Q: The target is a cAMP-dependent protein kinase from Dikarya, and the starting design is an 85-residue minibinder.

Target sequence: MRTSISRWSGKREGSSESVEKGPTIAQRVVKRPTGSYRLSDFIVQRTLGTGSFGRVHLVRSKHNLRFYAIKVLNKEKVVRLKQVEHTNNEQHILAAVQHPFIINLWGCFQDATNLYMVMDFVPGGELFTLLRRSNRFPDPVAKFYAAEVALALNHLHGFNIIYRDLKPENILLNHDGHIKVADFGFAKPCAATTWTLCGTPDYLAPEIVNQQRYNKSVDWYALGVLIFEMLSGLPPYHHPDPNPVLLYERILNGPGFIKWPAFNNLATDLILKLMESDPSKRYGNMRHGAGDVFAHPWFREVDWDKLQAREITAPYLPRISGDGDASAFDQYPEDNVAAQYGQPGPDTFGSAFPNFEYAGGMA

Starting design: PSLDEEIDIRLERYVKRHPQYAKDLRRMRKIAFSDEPFDEAEDKEFFKLLRKFIKDKNLKGKKEPYDLMALMQQRAEEAREAALQ

Backbone model:
């Protein structure tokens, strides 16, 4: 699992948000059924994943007995790692968007110590796990996942949202084999440009590494990296002796130095156009926007309307033996951590999260 | 040797042979070993120096200074992780 970087900048986001085109997230928020969530509404079960700020757990709703995932974020750690704005963006963005290939947010709440985000439980696990187990994907399989990611990115970009952390670890497989893009910790509303250094090193566009201002086209660059990794099994600048400084050098030198595996020539062509070092010449960021990506010959046989409607059978169906089957996820030490949730005490950091509560449906 | 010992061994060896980089590399080392692992200004300075080295044409293809800087970055990350536990 590859750790995303954000510690190098540590800085608050978007201090020079300039001309805003199109509606803001606040203007696009659809009002949802009222109600409130609290920790006692759920039976907290095993850990599905861990991170710097806390854990993701499988939970069962006491209301409807269905399974969900709950992301538990320690408020002190979020503040100490300078991630308050990123965390608030994650909540606000997920509350505002709805798309078949984006994880749904059902509710948010907090107590004295933690923030809680109730989300879909996506039982097929990470695309990363499937990819590493498969070594690499056949061209039609990679195309299927790339096309669904492209639809998700286009949807977010239509709301002026930059995702900024596209990688196989953040793409989950639903029971029907269709994707859900998850983990919006670096997602940001941005009508024009921003400059924060964040994301995962192998997936960073060169303008991010240069600490230049950048726009939504960094997500299209990351799609190019994703397609390469799916087809070859490793990202384009991978080296067996990992050195992140050499990785940044390779990113800055550009894709002309890549030793290309024997890919479908159309896939190679698309990857090069997505990984274009000049953002103004990068596919997804030119006059026709995402239209250039959707129209690329590698995607020629893709019926985009049927794909969006999940009417194309996924190439892999996860082996799920029942609701709440979390066997696709790695095991983690539980260490009695969940017993510490909900403990009373002073809410030292609550003022950093004043609008965090959300109720998006009946979980 | 420990990560801290390895950094200092490599740093002293390299700056002895390349004194023109000593100021910047010692500054990077000081930031990586800081008692304040969440200092935003120091994080920005470290990355600025790192980019300066990446863009230095005399260092292109020189594995030794890149390995040293990667160890310093690793040390800073481990310090942040330790502080969260």
């Amino acid at each position: 699992m590859r750790t995303s970087i954000s510690r190098w900048s540590g800085k608050r986001e978007g201090s020079s948000e300039s001309v805003e085109k199109g509606p803001t997230i606040a203007q696009r928020v659809v009002k949802r059924p009222t109600g409130s969530y609290r920790l006692s509404d759920f039976i907290v079960q095993r850990t599905l994943g861990t991170g710097s700020f806390g854990r993701v757990h499988l939970v069962r709703s006491k209301h409807n007995l269905r399974f969900y995932a709950i992301k538990v974020l320690n408020k002190e750690k979020v503040v100490r790692l300078k991630q308050v704005e990123h965390t608030n963006n994650e909540q606000h963005i997920l509350a505002a968007v709805q798309h078949p290939f984006i994880i749904n947010l059902w509710g948010c709440f907090q107590d004295a110590t933690n923030l809680y985000m109730v989300m879909d439980f996506v039982p097929g696990g990470e695309l990363f796990t499937l990819l590493r187990r498969s070594n690499r994907f056949p061209d039609p399989v990679a195309k299927f996942y790339a096309a669904e990611v492209a639809l998700a990115l286009n949807h977010l970009h239509g709301f002026n949202i930059i995702y900024r952390d596209l990688k196989p670890e953040n793409i989950l497989l639903n029971h029907d084999g269709h994707i859900k893009v998850a983990d919006f910790g670096f997602a940001k509303p941005c009508a024009a440009t921003t400059w924060t250094l964040c994301g995962t090193p192998d997936y960073l566009a060169p303008e991010i590494v240069n600490q230049q201002r950048y726009n939504k086209s960094v997500d299209w660059y990351a799609l190019g990296v994703l397609i390469f990794e799916m087809l070859s099994g490793l990202p384009p600048y991978h080296h067996p002796d990992p050195n992140p400084v050499l990785l940044y050098e390779r990113i800055l030198n550009g894709p002309g130095f890549i030793k290309w595996p024997a890919f479908n020539n159309l896939a190679t062509d698309l990857i090069l156009k997505l990984m274009e070092s000049d953002p103004s010449k990068r596919y997804g960021n030119m006059r026709h926007g995402a239209g250039d990506v959707f129209a690329h010959p590698w995607f020629r046989e893709v019926d985009w309307d049927k794909l969006q409607a999940r009417e194309i059978t996924a190439p892999y169906l996860p082996r799920i033996s029942g609701d709440g089957d979390a066997s696709a996820f790695d095991q983690y030490p539980e260490d009695n951590v969940a017993a510490q949730y909900g403990q009373p005490g002073p809410d030292t950091f609550g003022s950093a999260f004043p609008n965090f509560e959300y109720a998006g449906g009946m979980a | 040797p420990s990560l801290d010992e390895e950094i200092d061994i490599r740093l002293e060896r390299y700056v002895k042979r390349h004194p023109q980089y000593a100021k910047d590399l010692r500054r990077m080392r000081k930031i990586a070993f800081s008692d304040e692992p969440f200092d935003e200004a120091e994080d920005k300075e470290f990355f600025k120096l790192l980019r300066k080295f990446i863009k230095d044409k005399n260092l292109k293809g020189k594995k030794e200074p890149y390995d040293l800087m990667a160890l310093m970055q690793q040390r800073a990350e481990e310090a942040r992780e330790a502080a969260l536990q």

How does the binder sit?

A: It leans on its third and fourth helices. Binder F47 lies among target W8, L197, V209, Q211 and Y248, while binder L50, I54, Y66 and M69 gather around target V245. Binder E77 and E81 form salt bridges with target R7. These structures, like every outcome here, come from comparing computed predictions, not from measurements.

Q: What happens in the first trial, with the binder replacements F38->Y and Q73->L?

A: The modelled interface improves greatly, and this becomes the baseline. In the fourth helix, Q73 rested against target W8, whereas L73 meets target P244, a nonpolar ring that suits leucine. Loop residue F38 touched target L81, but Y38 has no lasting partner. Leucine looks the likelier contributor, though the trial cannot separate the two.

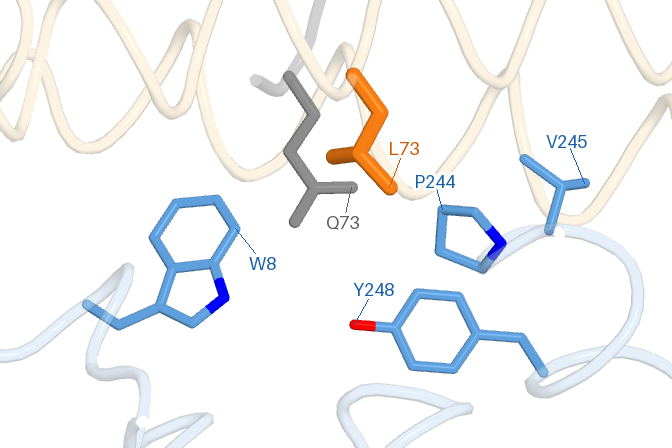
Q73->L near target W8, P244, V245 and Y248, with the old side chain gray, the new one orange and target residues blue. Here and below, any dashes link polar atoms that lie close in one sampled model; the discussion ignores those that don't recur across predictions.

Q: What about F47->V with A70->S?

A: The modelled interaction gets much weaker, and the binder cannot be placed reliably. In the baseline, F47 contacts target R7 and Y248, and A70 contacts target P244. Valine shortens the reach and serine brings a hydroxyl to a nonpolar contact, so either could be responsible.

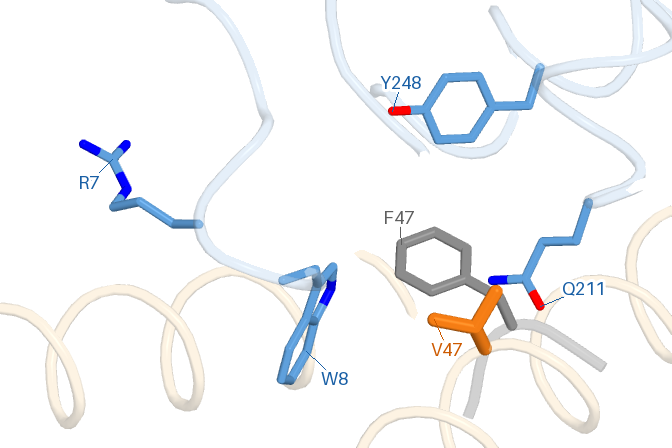
F47->V beside target R7, W8, Q211 and Y248.

Q: And Y38->I with F47->Q?

A: The modelled interface deteriorates sharply, leaving no trustworthy arrangement to inspect. Since binder Y38 had no stable contact to lose, suspicion falls on putting a polar amide where F47's ring met target R7 and Y248, though both changed together.

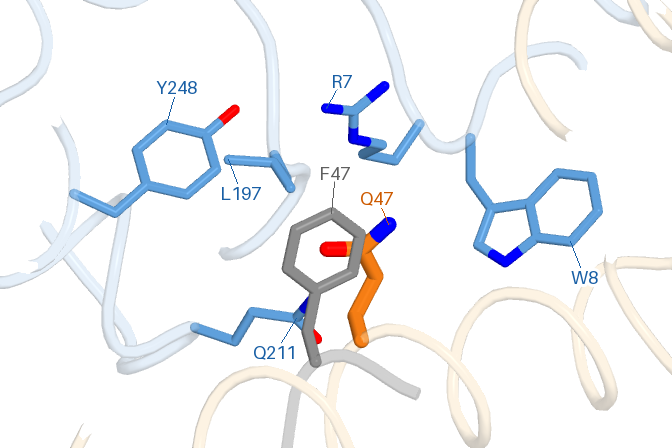
F47->Q among target R7, W8, L197, Q211 and Y248.

Q: How do Y38->D and D43->E fare?

A: The modelled interaction holds about level, so the baseline stays. Binder D38 gains a salt bridge to target K82. In the third helix, E43 gives up aspartate's bridge to target R7 and hydrogen-bonds to target W8 and S9. Binder F47 also loses target Y248, so gains and losses may cancel.

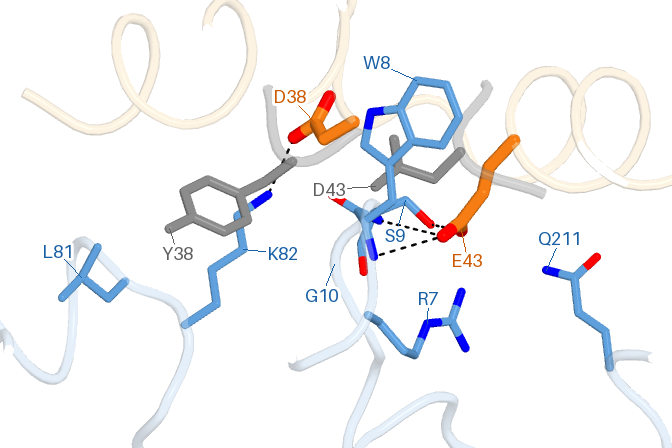
D43->E and Y38->D with target R7, W8, S9 and K82.

Q: What does D43->E do alone?

A: It leaves the modelled interface essentially unchanged. D43 lay against target R7 and W8, pairing with the arginine's charge, while the longer E43 only grazes target Q211. That salt bridge therefore seems dispensable.

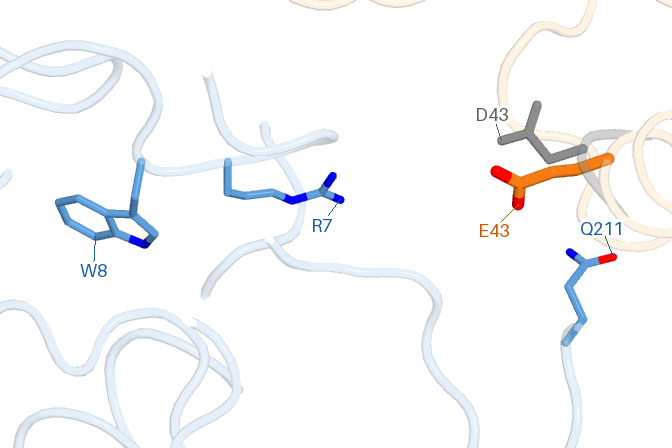
D43->E near target R7, W8 and Q211.

Q: What comes of E40->L with L84->Y?

A: The modelled interaction gets weaker. Binder L40 keeps target K11 and adds W195, while Y84, at the end of the fourth helix, keeps target L81 and hydrogen-bonds to the backbone of target R80. These additions do not explain the decline. Binder F47 losing target Y248 may matter, although an earlier trial tolerates that loss.

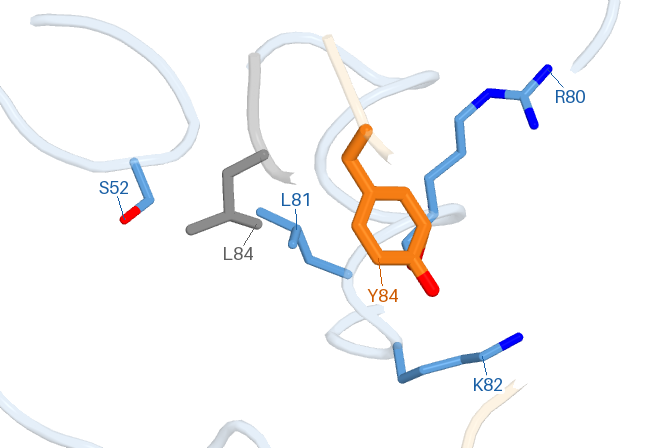
L84->Y beside target S52, R80, L81 and K82.

Q: And the trial of D43->K with I54->Y?

A: A large deterioration of the modelled interface follows, with no dependable placement. Lysine puts a positive charge where D43 paired with target R7. Tyrosine needs more room than I54, which fitted against target V245, Y248 and E249. Repulsion and crowding are both plausible.

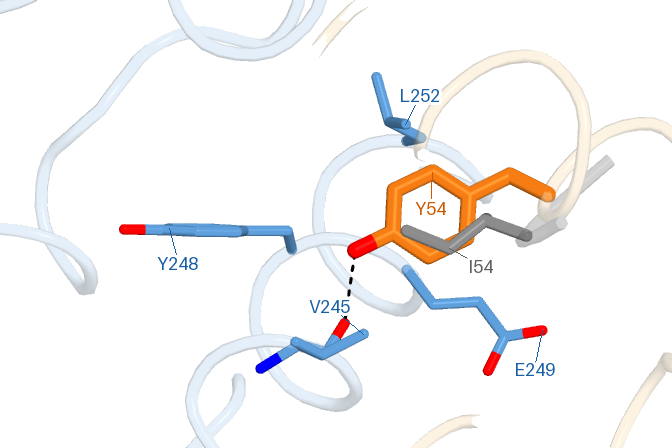
I54->Y with target V245, Y248, E249 and L252.

Q: What about Y38->Q with L73->A?

A: The modelled interaction becomes far weaker, and the binder's position turns uncertain. Y38 had no regular partner, whereas alanine is probably too short to preserve L73's contact with target P244. This suggests that binder position 73 needs bulk, without isolating it.

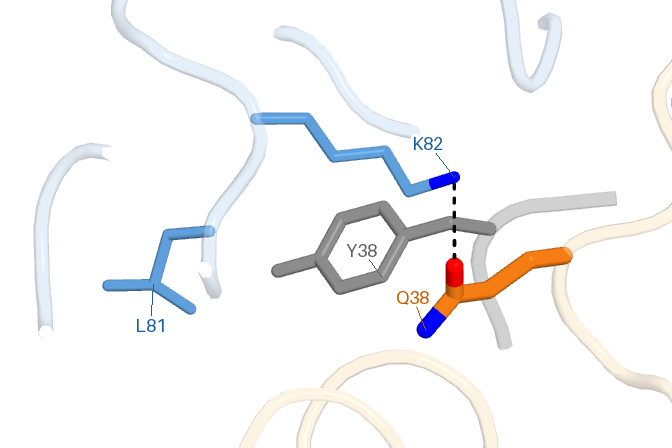
Y38->Q near target L81 and K82.

Q: How does F47->L do by itself?

A: The modelled interface deteriorates severely. Leucine finds target W8, L197 and Q211, but lacks phenylalanine's contacts with target R7 and Y248. Here the effect belongs to one position. Being hydrophobic is apparently not enough, and the broad, flat ring probably fills this site better than a branched chain.

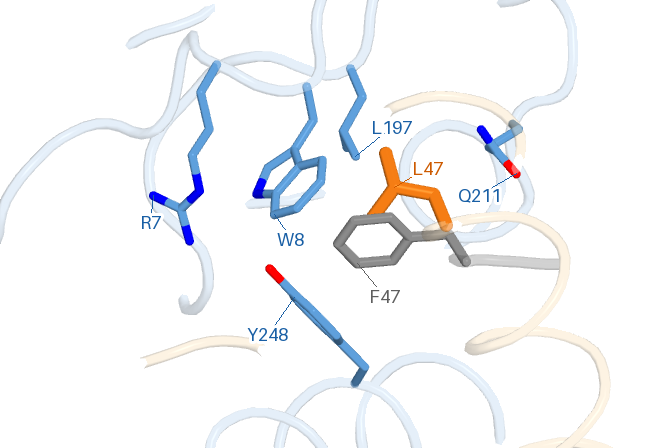
F47->L among target R7, W8, L197, Q211 and Y248.

Q: What follows from A70->G with E77->K, both in the fourth helix?

A: The modelled interaction weakens. Glycine removes the methyl group that sat on target P244 and may loosen the helix. Lysine ends E77's salt bridge with target R7 and merely brushes target W8. Binder D67 also loses its hydrogen bond to target N243. Any of these could contribute.

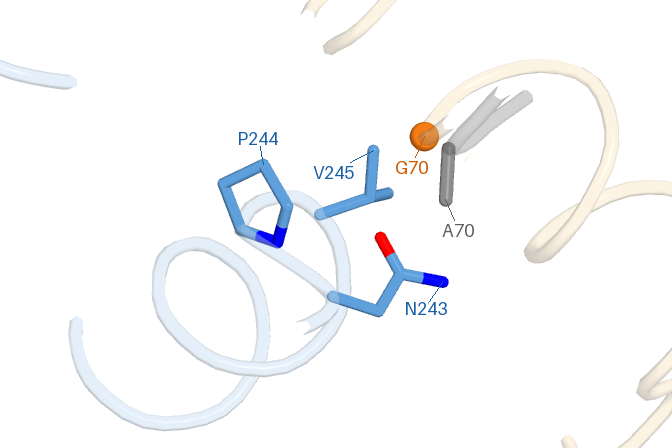
A70->G beside target N243, P244 and V245.

Q: And R51->I, in the third helix?

A: The modelled interface improves, and I51 joins Y38 and L73 in the baseline. Arginine lay along target N210 and Q211, hydrogen-bonding to Q211 and the V209 backbone. Isoleucine instead nestles against target V209 and L252, and binder F47 gains contact with that valine too. Covering this nonpolar patch seems worth more than the hydrogen bonds of a long, flexible side chain.

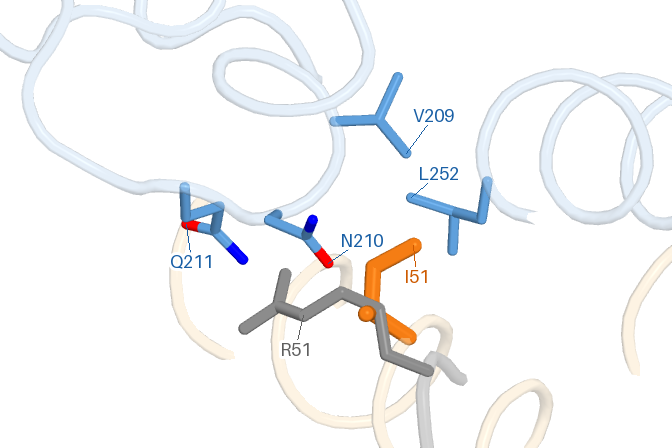
R51->I with target V209, N210, Q211 and L252.

Q: What does Y38->G do to that baseline?

A: The modelled interaction is about as strong as before. Tyrosine only skimmed target K11 and K82, and glycine holds no contact, so this loop side chain appears to contribute little.

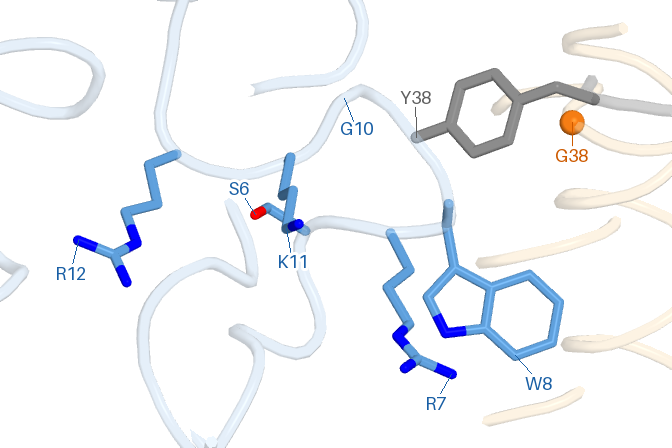
Y38->G near target S6, R7, W8, G10, K11 and R12.

Q: How about K44->F with I51->V?

A: There is no clear change in the modelled interface, and neither replacement is kept. Binder position 44 moves from target W195 to Q211, while the smaller V51 retains target V209 but loses L252. Valine may suffice, or phenylalanine may compensate for it.

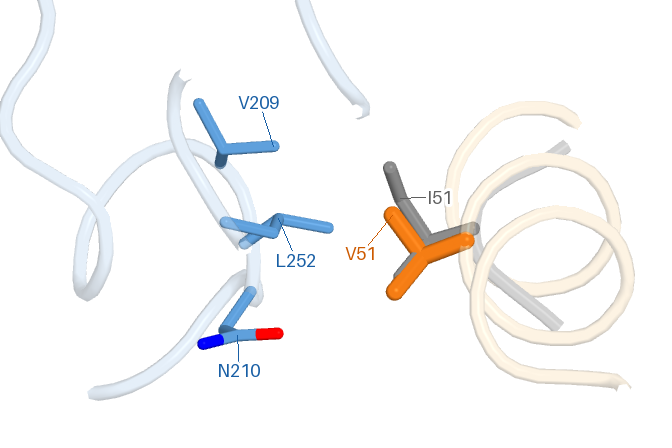
I51->V beside target V209, N210 and L252.

Q: And Y38->E with E40->Q?

A: The modelled interaction stays much the same. Binder Y38 had faint contacts with target K11 and K82, as E40 did with target G10 and W195. Both new residues just brush target K82, which suggests that these positions are peripheral.

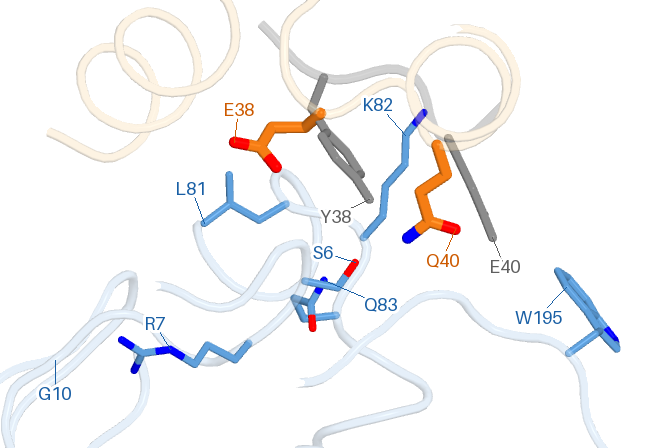
Y38->E and E40->Q with target residues including G10, K82 and W195.

Q: What happens with P37->Q and K48->Q?

A: The modelled interface comes out roughly even, although the binder shifts. Loop position 37 loses a glancing contact with target R7, and helical position 48 remains at the fringe of target Q211. Binder Q85 gains a backbone hydrogen bond to target R80, while binder L84 leaves target S52. The baseline stands.

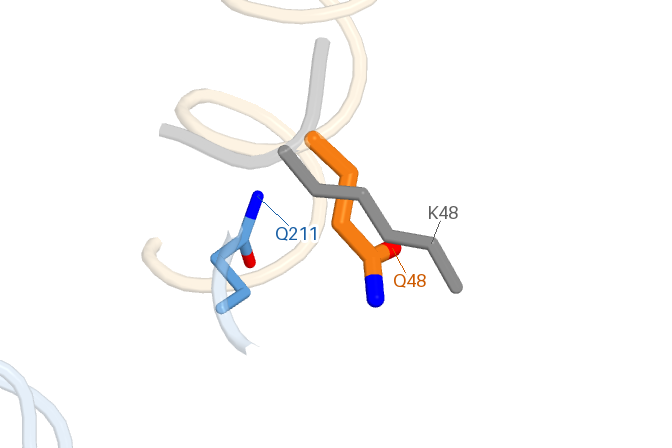
K48->Q next to target Q211.

Q: Which design is best overall?

A: The one carrying F38->Y, R51->I and Q73->L. Its modelled interface is much improved over the start and is predicted with confidence.

Final design: PSLDEEIDIRLERYVKRHPQYAKDLRRMRKIAFSDEPYDEAEDKEFFKLLIKFIKDKNLKGKKEPYDLMALMLQRAEEAREAALQ

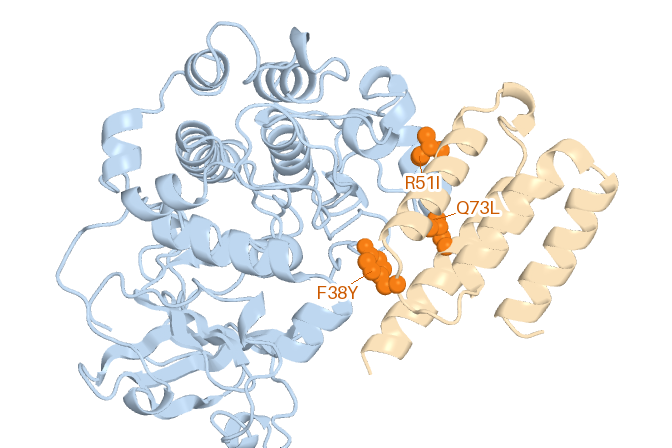
The final complex, with the target pale blue, the binder pale orange and the side chains that differ from the start as orange spheres.

Q: So what does this target want from a binder?

A: The predictions favor a largely nonpolar face across two helices. The clearest preference is phenylalanine at binder position 47, against target L197, V209, Q211 and Y248. A branched hydrophobic residue at binder position 51 suits target V209 and L252. Paired replacements suggest keeping leucine at 73 for target W8 and P244, alanine at 70 for target P244, and isoleucine at 54 for target V245 and E249.

Binder L50, Y66 and M69 complete the cover over target V245, and binder K55, Y66 and D67 hydrogen-bond to target N210, E249 and N243 respectively, though no trial varies them. Binder position 38 accepts several chemistries, and 43 takes either acidic residue.

The predictions argue against removing the ring at 47 and, less directly, against shrinking 70 or 73, enlarging 54, or putting lysine at 43 or 77 near target R7. Extra contacts at the edges do not by themselves make the modelled interaction stronger.